Substitutions in a nanobody directed at a Geoalkalibacter protein

The target is a soluble ligand binding domain-containing protein from Geoalkalibacter.

Target sequence: MNARQGVLLLIGTILTFLLLNQGRLLFSVQELPAPAPAPSSQIIVEIAAGVPRPGIYQFSDGLLWPAVISLTDLDCVRSAQQSSFPDASVANGQRLAFSCNSLNKLEVETSWMSAAHRMALGVSLHPDRMSLDDWQALPGIGPRLAERIEQDRQLNGDFERIDRLRRVKGIGAGRISQWRKFFLK

Starting nanobody, numbered sequentially along the chain: QVQLQESGGGLVQAGGSLRLSCTVSGRTSSIFVMGWFRQAAGKGREFVAAMYWNINYTYHTDSVKGRFTISKDSAKNTMYLQMNSLKPEDTAVYYCAHQSTLYNPRTGRYYDNWGQGTQVTVSS

Predicted complex (target, then binder):
Amino acid sequence: MNARQGVLLLIGTILTFLLLNQGRLLFSVQELPAPAPAPSSQIIVEIAAGVPRPGIYQFSDGLLWPAVISLTDLDCVRSAQQSSFPDASVANGQRLAFSCNSLNKLEVETSWMSAAHRMALGVSLHPDRMSLDDWQALPGIGPRLAERIEQDRQLNGDFERIDRLRRVKGIGAGRISQWRKFFLK
Amino acid sequence: QVQLQESGGGLVQAGGSLRLSCTVSGRTSSIFVMGWFRQAAGKGREFVAAMYWNINYTYHTDSVKGRFTISKDSAKNTMYLQMNSLKPEDTAVYYCAHQSTLYNPRTGRYYDNWGQGTQVTVSS
């Protein structure tokens, strides 16, 4: 095998691995063709580790809570009566952690997908749904500014809208204008 | 590929009962949702009942709730529709179908494969 054949095989192998292991997204995101027009909104949800198929899932035609539960494949849901399932709705951009408790009942912990994932997937951010690491995903925010933002929220209440971040020392209209495209209107 | 075969249809008097079966074969690991639909003469296909294949969660259309029960036997790869208190309005060809996705179980256009159908006729 000469050097050119070895390079071509290596490039082919690398490209195959990259296609098979696309970034931080699971391959299933694009596997479901829509036979009808796409809905006006999509629900994107992250299922945390602790189930057989964790990852990020996209739903169309609205999200049905039992569909999310069926993806967990947990022992406590296979035998459970329908009336014992949580009565919950799922919001766009949520992260769901499922487990079976000691009474063999389904438990759900909810949080938000990382801001980096939400930005990459076109899911709007909300200033009151951001961790310290999430703030640092925005251009111009380092650890000190991120801590200042969260301290302000704890002391002075939720922001509700991105525009209210102007009350934080070091955040002016220019930065807010730069970030507005990532947030709810 | 998934193959579906309905059975158990027939003629029955109003107030009677029938049990439909849908036997599933082929690539059954791809099945997430199973459903029953029906089509009366001159009408469109309508949703009757559906279930998730791996949890005990079912849907029934309002007109059959309390009278029809969808169920399964996973060991036999068979879905059932127990139809009690049958009415002449239940007369239709009944189809089973499956989804390999988790889209709305009540919407026929999301179902990938359909059986050939079995006739149910309810005389008054």

All structures and binding effects described here are computed, not measured.

1. The first round introduces Y52→F + N56→D + Y57→F into the binder's CDR2. Y52 rests on target P66 and A67, N56 hydrogen-bonds to the backbone of target R78 and A80, and Y57 lies against target P66, Q82 and F85. The combination is predicted to disfavor complex formation strongly, and the starting design remains the parent. No reliable binding geometry emerges, leaving the cause unresolved.

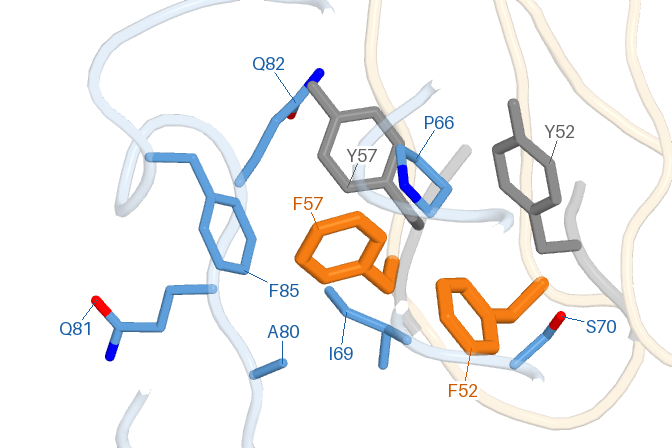
Y57→F and Y52→F near target P66, Q82 and F85, with old side chains gray, new ones orange and target residues blue. In every panel, a dashed line is a polar contact in that particular model; the text counts only contacts that most of the models share.

2. I31→H + Y103→G alters a CDR1 residue without steady target contact and a CDR3 residue resting on target S60. In the prediction, the binder ends up binding better, and it becomes the parent. H31 hydrogen-bonds to the backbone of target S70 and meets L71, while G103 only grazes the surface. The binder shifts: N54 loses its bond to target S70, Y59 and R106 engage target D87, and N104 pairs backbones with target G62. Either the new polar contact or the reduced bulk could encourage this seating.

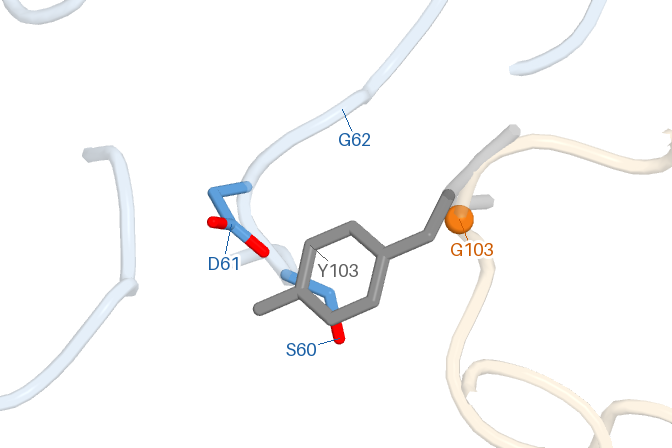
Y103→G beside target S60, D61 and G62, with the old binder superimposed on the new pose.

3. Y52→Q + N54→S replaces the ring on target P66 and A67 and an asparagine now just brushing target S70. The variant's predicted affinity decreases, and the parent is kept. Q52 retains the packing and both new residues hydrogen-bond to target S70, but binder Y59 loses its bond to target D87. The added bonds apparently cannot offset losing that interaction or the ring.

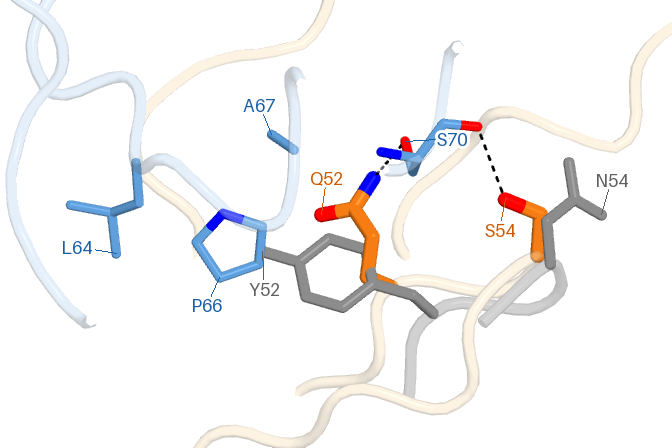
Y52→Q and N54→S with target P66, A67 and S70.

4. In Y52→E + L102→W, the outgoing tyrosine touches target P66 and A67, and the leucine also touches A67. The variant is expected to bind far more weakly than the parent, and is set aside. It cannot be placed reliably on the target. A charge beside nonpolar helix residues, or crowding by tryptophan, might be responsible.

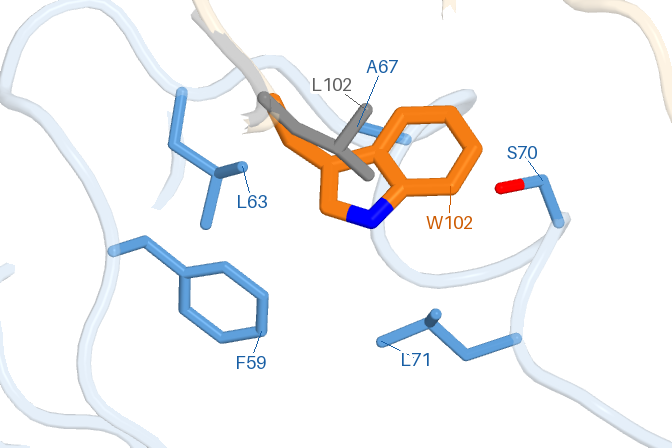
L102→W, overlaid on the parent's pose, near target F59, A67 and L71.

5. H31→V + I55→Y + L102→M involves all three binder loops. H31 contacts target S70 and L71, I55 nestles among target P66, S70, V77 and F85, and L102 meets target A67. Together, the substitutions give a severely compromised predicted affinity, so the parent stands. No dependable pose is found, although valine's inability to form side-chain hydrogen bonds and tyrosine's bulk are plausible liabilities.

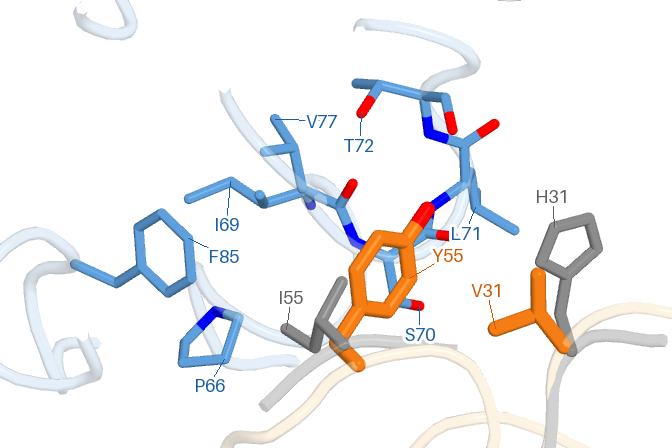
I55→Y and H31→V, overlaid on the parent's pose, near target S70, L71, V77 and F85.

6. Y59→W replaces a CDR2 tyrosine that lies against target D87 and hydrogen-bonds to it. As modelled, the substitution disfavors complex formation, and it is not retained. W59 only skims target L64, P66 and D87, and binder N104 loses its backbone bond to target G62, although Y52 and N54 gain bonds to the target backbone. The tyrosine hydroxyl probably suits the acidic D87 better than the larger indole does.

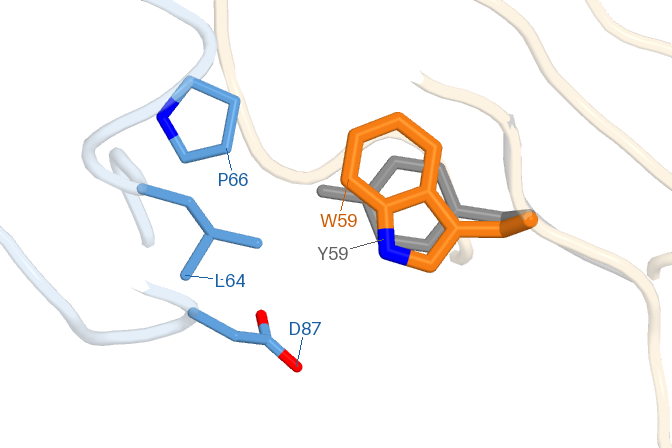
Y59→W near target L64, P66 and D87, with the old binder superimposed on the new pose.

7. Before T58→S + T101→L + N104→D, T58 in CDR2 bonds to target Q82 through both backbone and side chain. In CDR3, T101 grazes target S60 and N104 pairs backbones with target G62. The modelled binder ends up binding better, and all three substitutions are carried forward. In a shifted pose, S58 keeps only the backbone bond, L101 brushes target F59, and D104 rests on target L64. These contacts do not readily explain the gain.

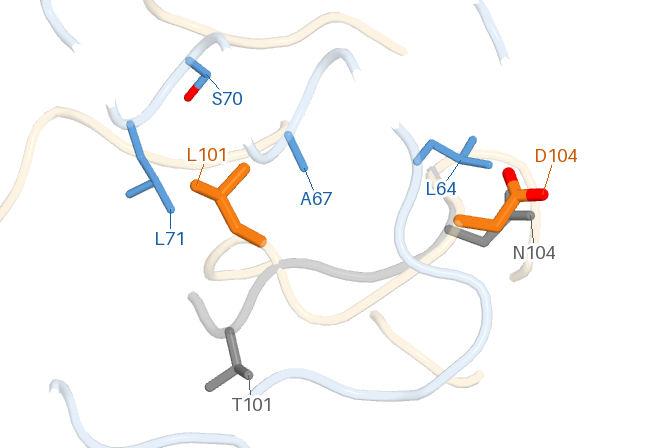
T101→L and N104→D with target L64, A67 and L71, the old binder superimposed on the new pose.

8. Y52→K + Y57→V exchanges two rings that share target P66, with Y52 also touching target A67 and Y57 reaching target Q82, F85 and D87. Computed affinity decreases sharply, leaving the parent unchanged. The variant has no well-defined placement, possibly because a flexible cation and a short branched side chain cannot replace the aromatic packing.

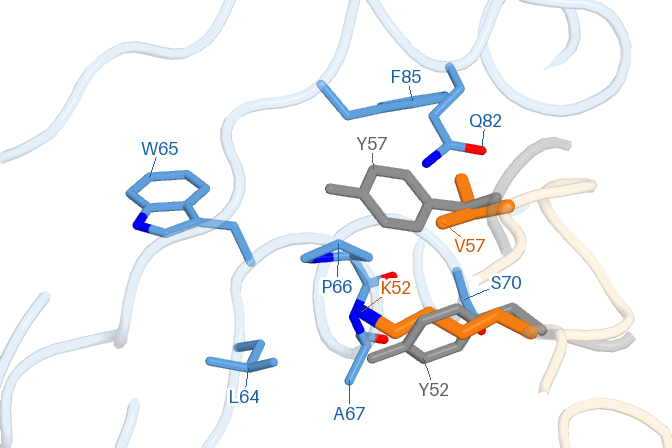
Y57→V and Y52→K, overlaid on the parent's pose, near target P66, A67, Q82 and F85.

9. Y57→W alone enlarges the ring lying against target P66, Q82, F85 and D87. The variant is predicted to bind more strongly than the parent, and takes its place. W57 gives up target D87 but keeps the others and adds I69, S70 and V77. As the binder shifts, I55 moves from target P66 and S70 to R78, the N54 backbone bonds to target R78, and L101 settles on target F59. The indole seems to fill this largely nonpolar patch more completely.

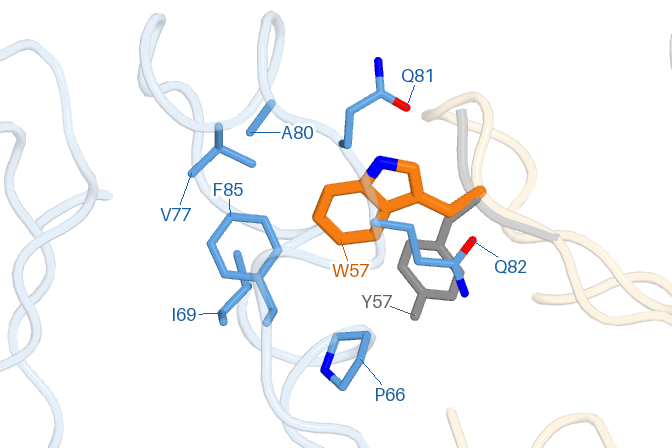
Y57→W among target P66, I69, V77, Q82 and F85, with the old binder superimposed on the new pose.

10. R106→K + Y110→F modifies CDR3, where R106 forms a salt bridge with target D87, and Y110 covers target S60 and G62 while hydrogen-bonding to D61. Introduced into the binder, the pair compromises predicted affinity and is dropped. K106 scarcely reaches target D87, and F110 keeps the packing without the hydrogen bond. Arginine's reach, tyrosine's hydroxyl or both probably matter at these aspartates.

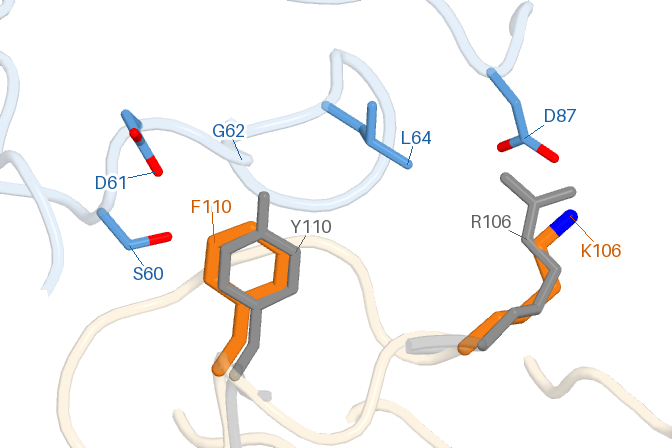
Y110→F and R106→K with target S60, D61, G62 and D87.

11. W57→Q puts an amide in place of the indole spanning target P66, I69, S70, V77, Q82 and F85. This is expected to disfavor complex formation greatly, so tryptophan stays. Q57 touches target P66 and S84 and hydrogen-bonds to D87 and the F85 backbone, but the binder shifts and its S58 and L101 lose their backbone bonds. Polar contacts appear to be a poor replacement for broad packing here.

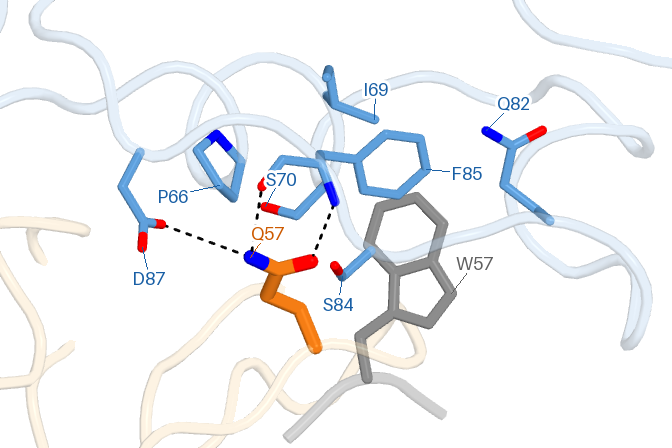
W57→Q with target P66, S84, F85 and D87.

12. Y52→H places a smaller, more polar ring where tyrosine meets target P66 and A67. The binder is predicted to end up binding worse, and the parent is retained. H52 touches target A67 and S70 but leaves P66, while binder Y59 loses its bond to target D87. Tyrosine may both cover the proline and help position the rest of CDR2.

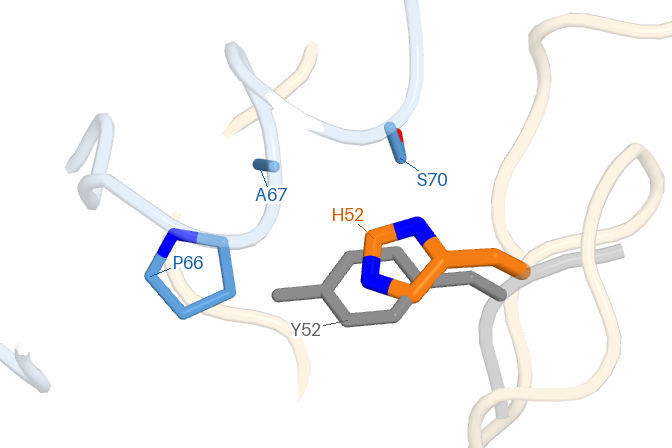
Y52→H beside target P66, A67 and S70.

13. Y52→W + N54→D changes the same tyrosine on target P66 and A67, along with the asparagine whose backbone bonds to target R78. Expected affinity falls steeply, and neither substitution is kept. W52 preserves the packing, but D54 lacks the bond, and binder I55, W57 and L101 lose contact with target R78, S70 and F59, respectively. Extra bulk or the new charge may unsettle the wider interface.

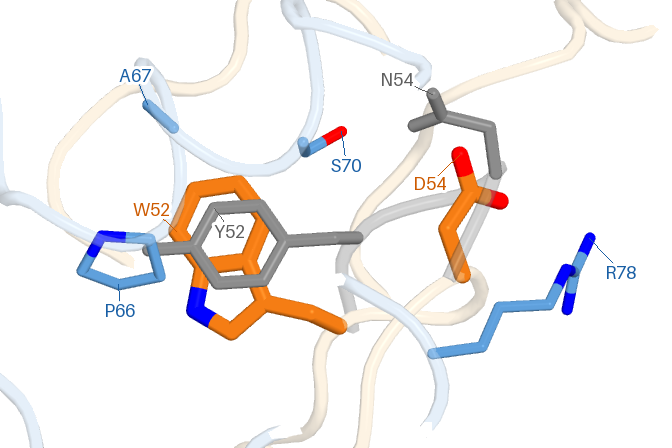
Y52→W and N54→D with target P66, A67, S70 and R78.

14. I55→V + W57→F + R109→E affects the contact with target R78, the broad packing around target P66 and F85, and a CDR3 salt bridge to target D61, respectively. The variant is expected to show much weaker binding than the parent, which is kept. In the shifted pose, V55 meets target S70, F57 reaches only target P66, Q82 and F85, and E109 has no stable partner. Reduced packing and charge reversal plausibly both contribute.

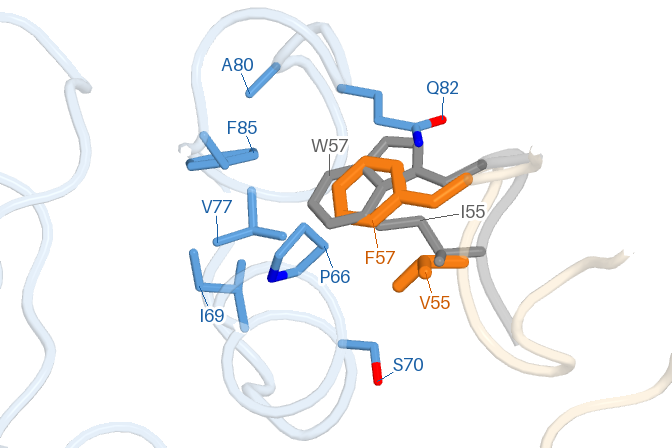
W57→F and I55→V among target P66, S70, V77, Q82 and F85.

15. Y52→F + S58→L removes the hydroxyl from the ring on target P66 and A67, and enlarges a residue whose backbone bonds to target Q82. The pair gives a heavily compromised computed affinity and is not adopted. L58 keeps the bond, but F52 touches only target A67, and binder Y59 loses its bond to target D87. Either substitution could be disturbing how CDR2 sits.

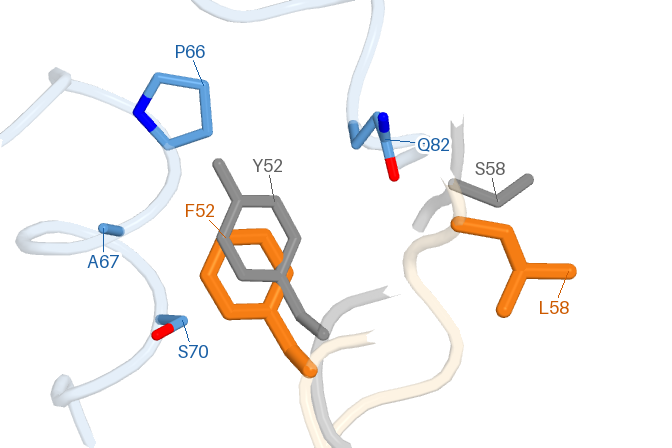
Y52→F and S58→L with target P66, A67 and Q82.

The best design comes from round 9 and carries I31→H + Y57→W + T58→S + T101→L + Y103→G + N104→D. It is predicted to bind far better than the starting nanobody, with a confidently modelled interface.

Final sequence: QVQLQESGGGLVQAGGSLRLSCTVSGRTSSHFVMGWFRQAAGKGREFVAAMYWNINWSYHTDSVKGRFTISKDSAKNTMYLQMNSLKPEDTAVYYCAHQSLLGDPRTGRYYDNWGQGTQVTVSS

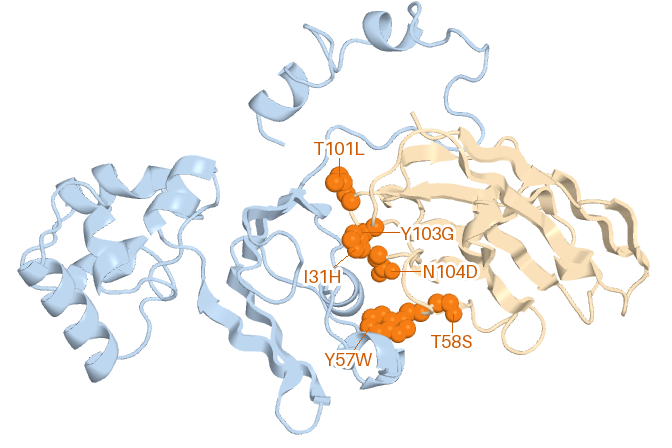
The final complex, with the target pale blue, the binder pale orange and side chains that differ from the start as orange spheres.

The predictions favor a binder that covers the target's helical, largely nonpolar patch with CDR2 aromatics. Single substitutions support tryptophan at 57, spanning target P66, I69, V77 and F85, and tyrosine at 59, bonding to target D87. They also support tyrosine at 52, on target P66 and A67: every variant replacing it fares worse, although only histidine is tested alone.

Around this core, the favored design sets R106 against target D87, R109 and Y110 against target D61, and H31, L101 and L102 along target F59 and L71. Backbone bonds from binder positions 54, 58, 101 and 104 complete the interface. These side-chain preferences are less certain because they rest on combined substitutions. The predictions argue against a smaller or polar side chain at 57, against replacing Y52 or Y59, and against removing the cations and hydroxyls that face the target's aspartates.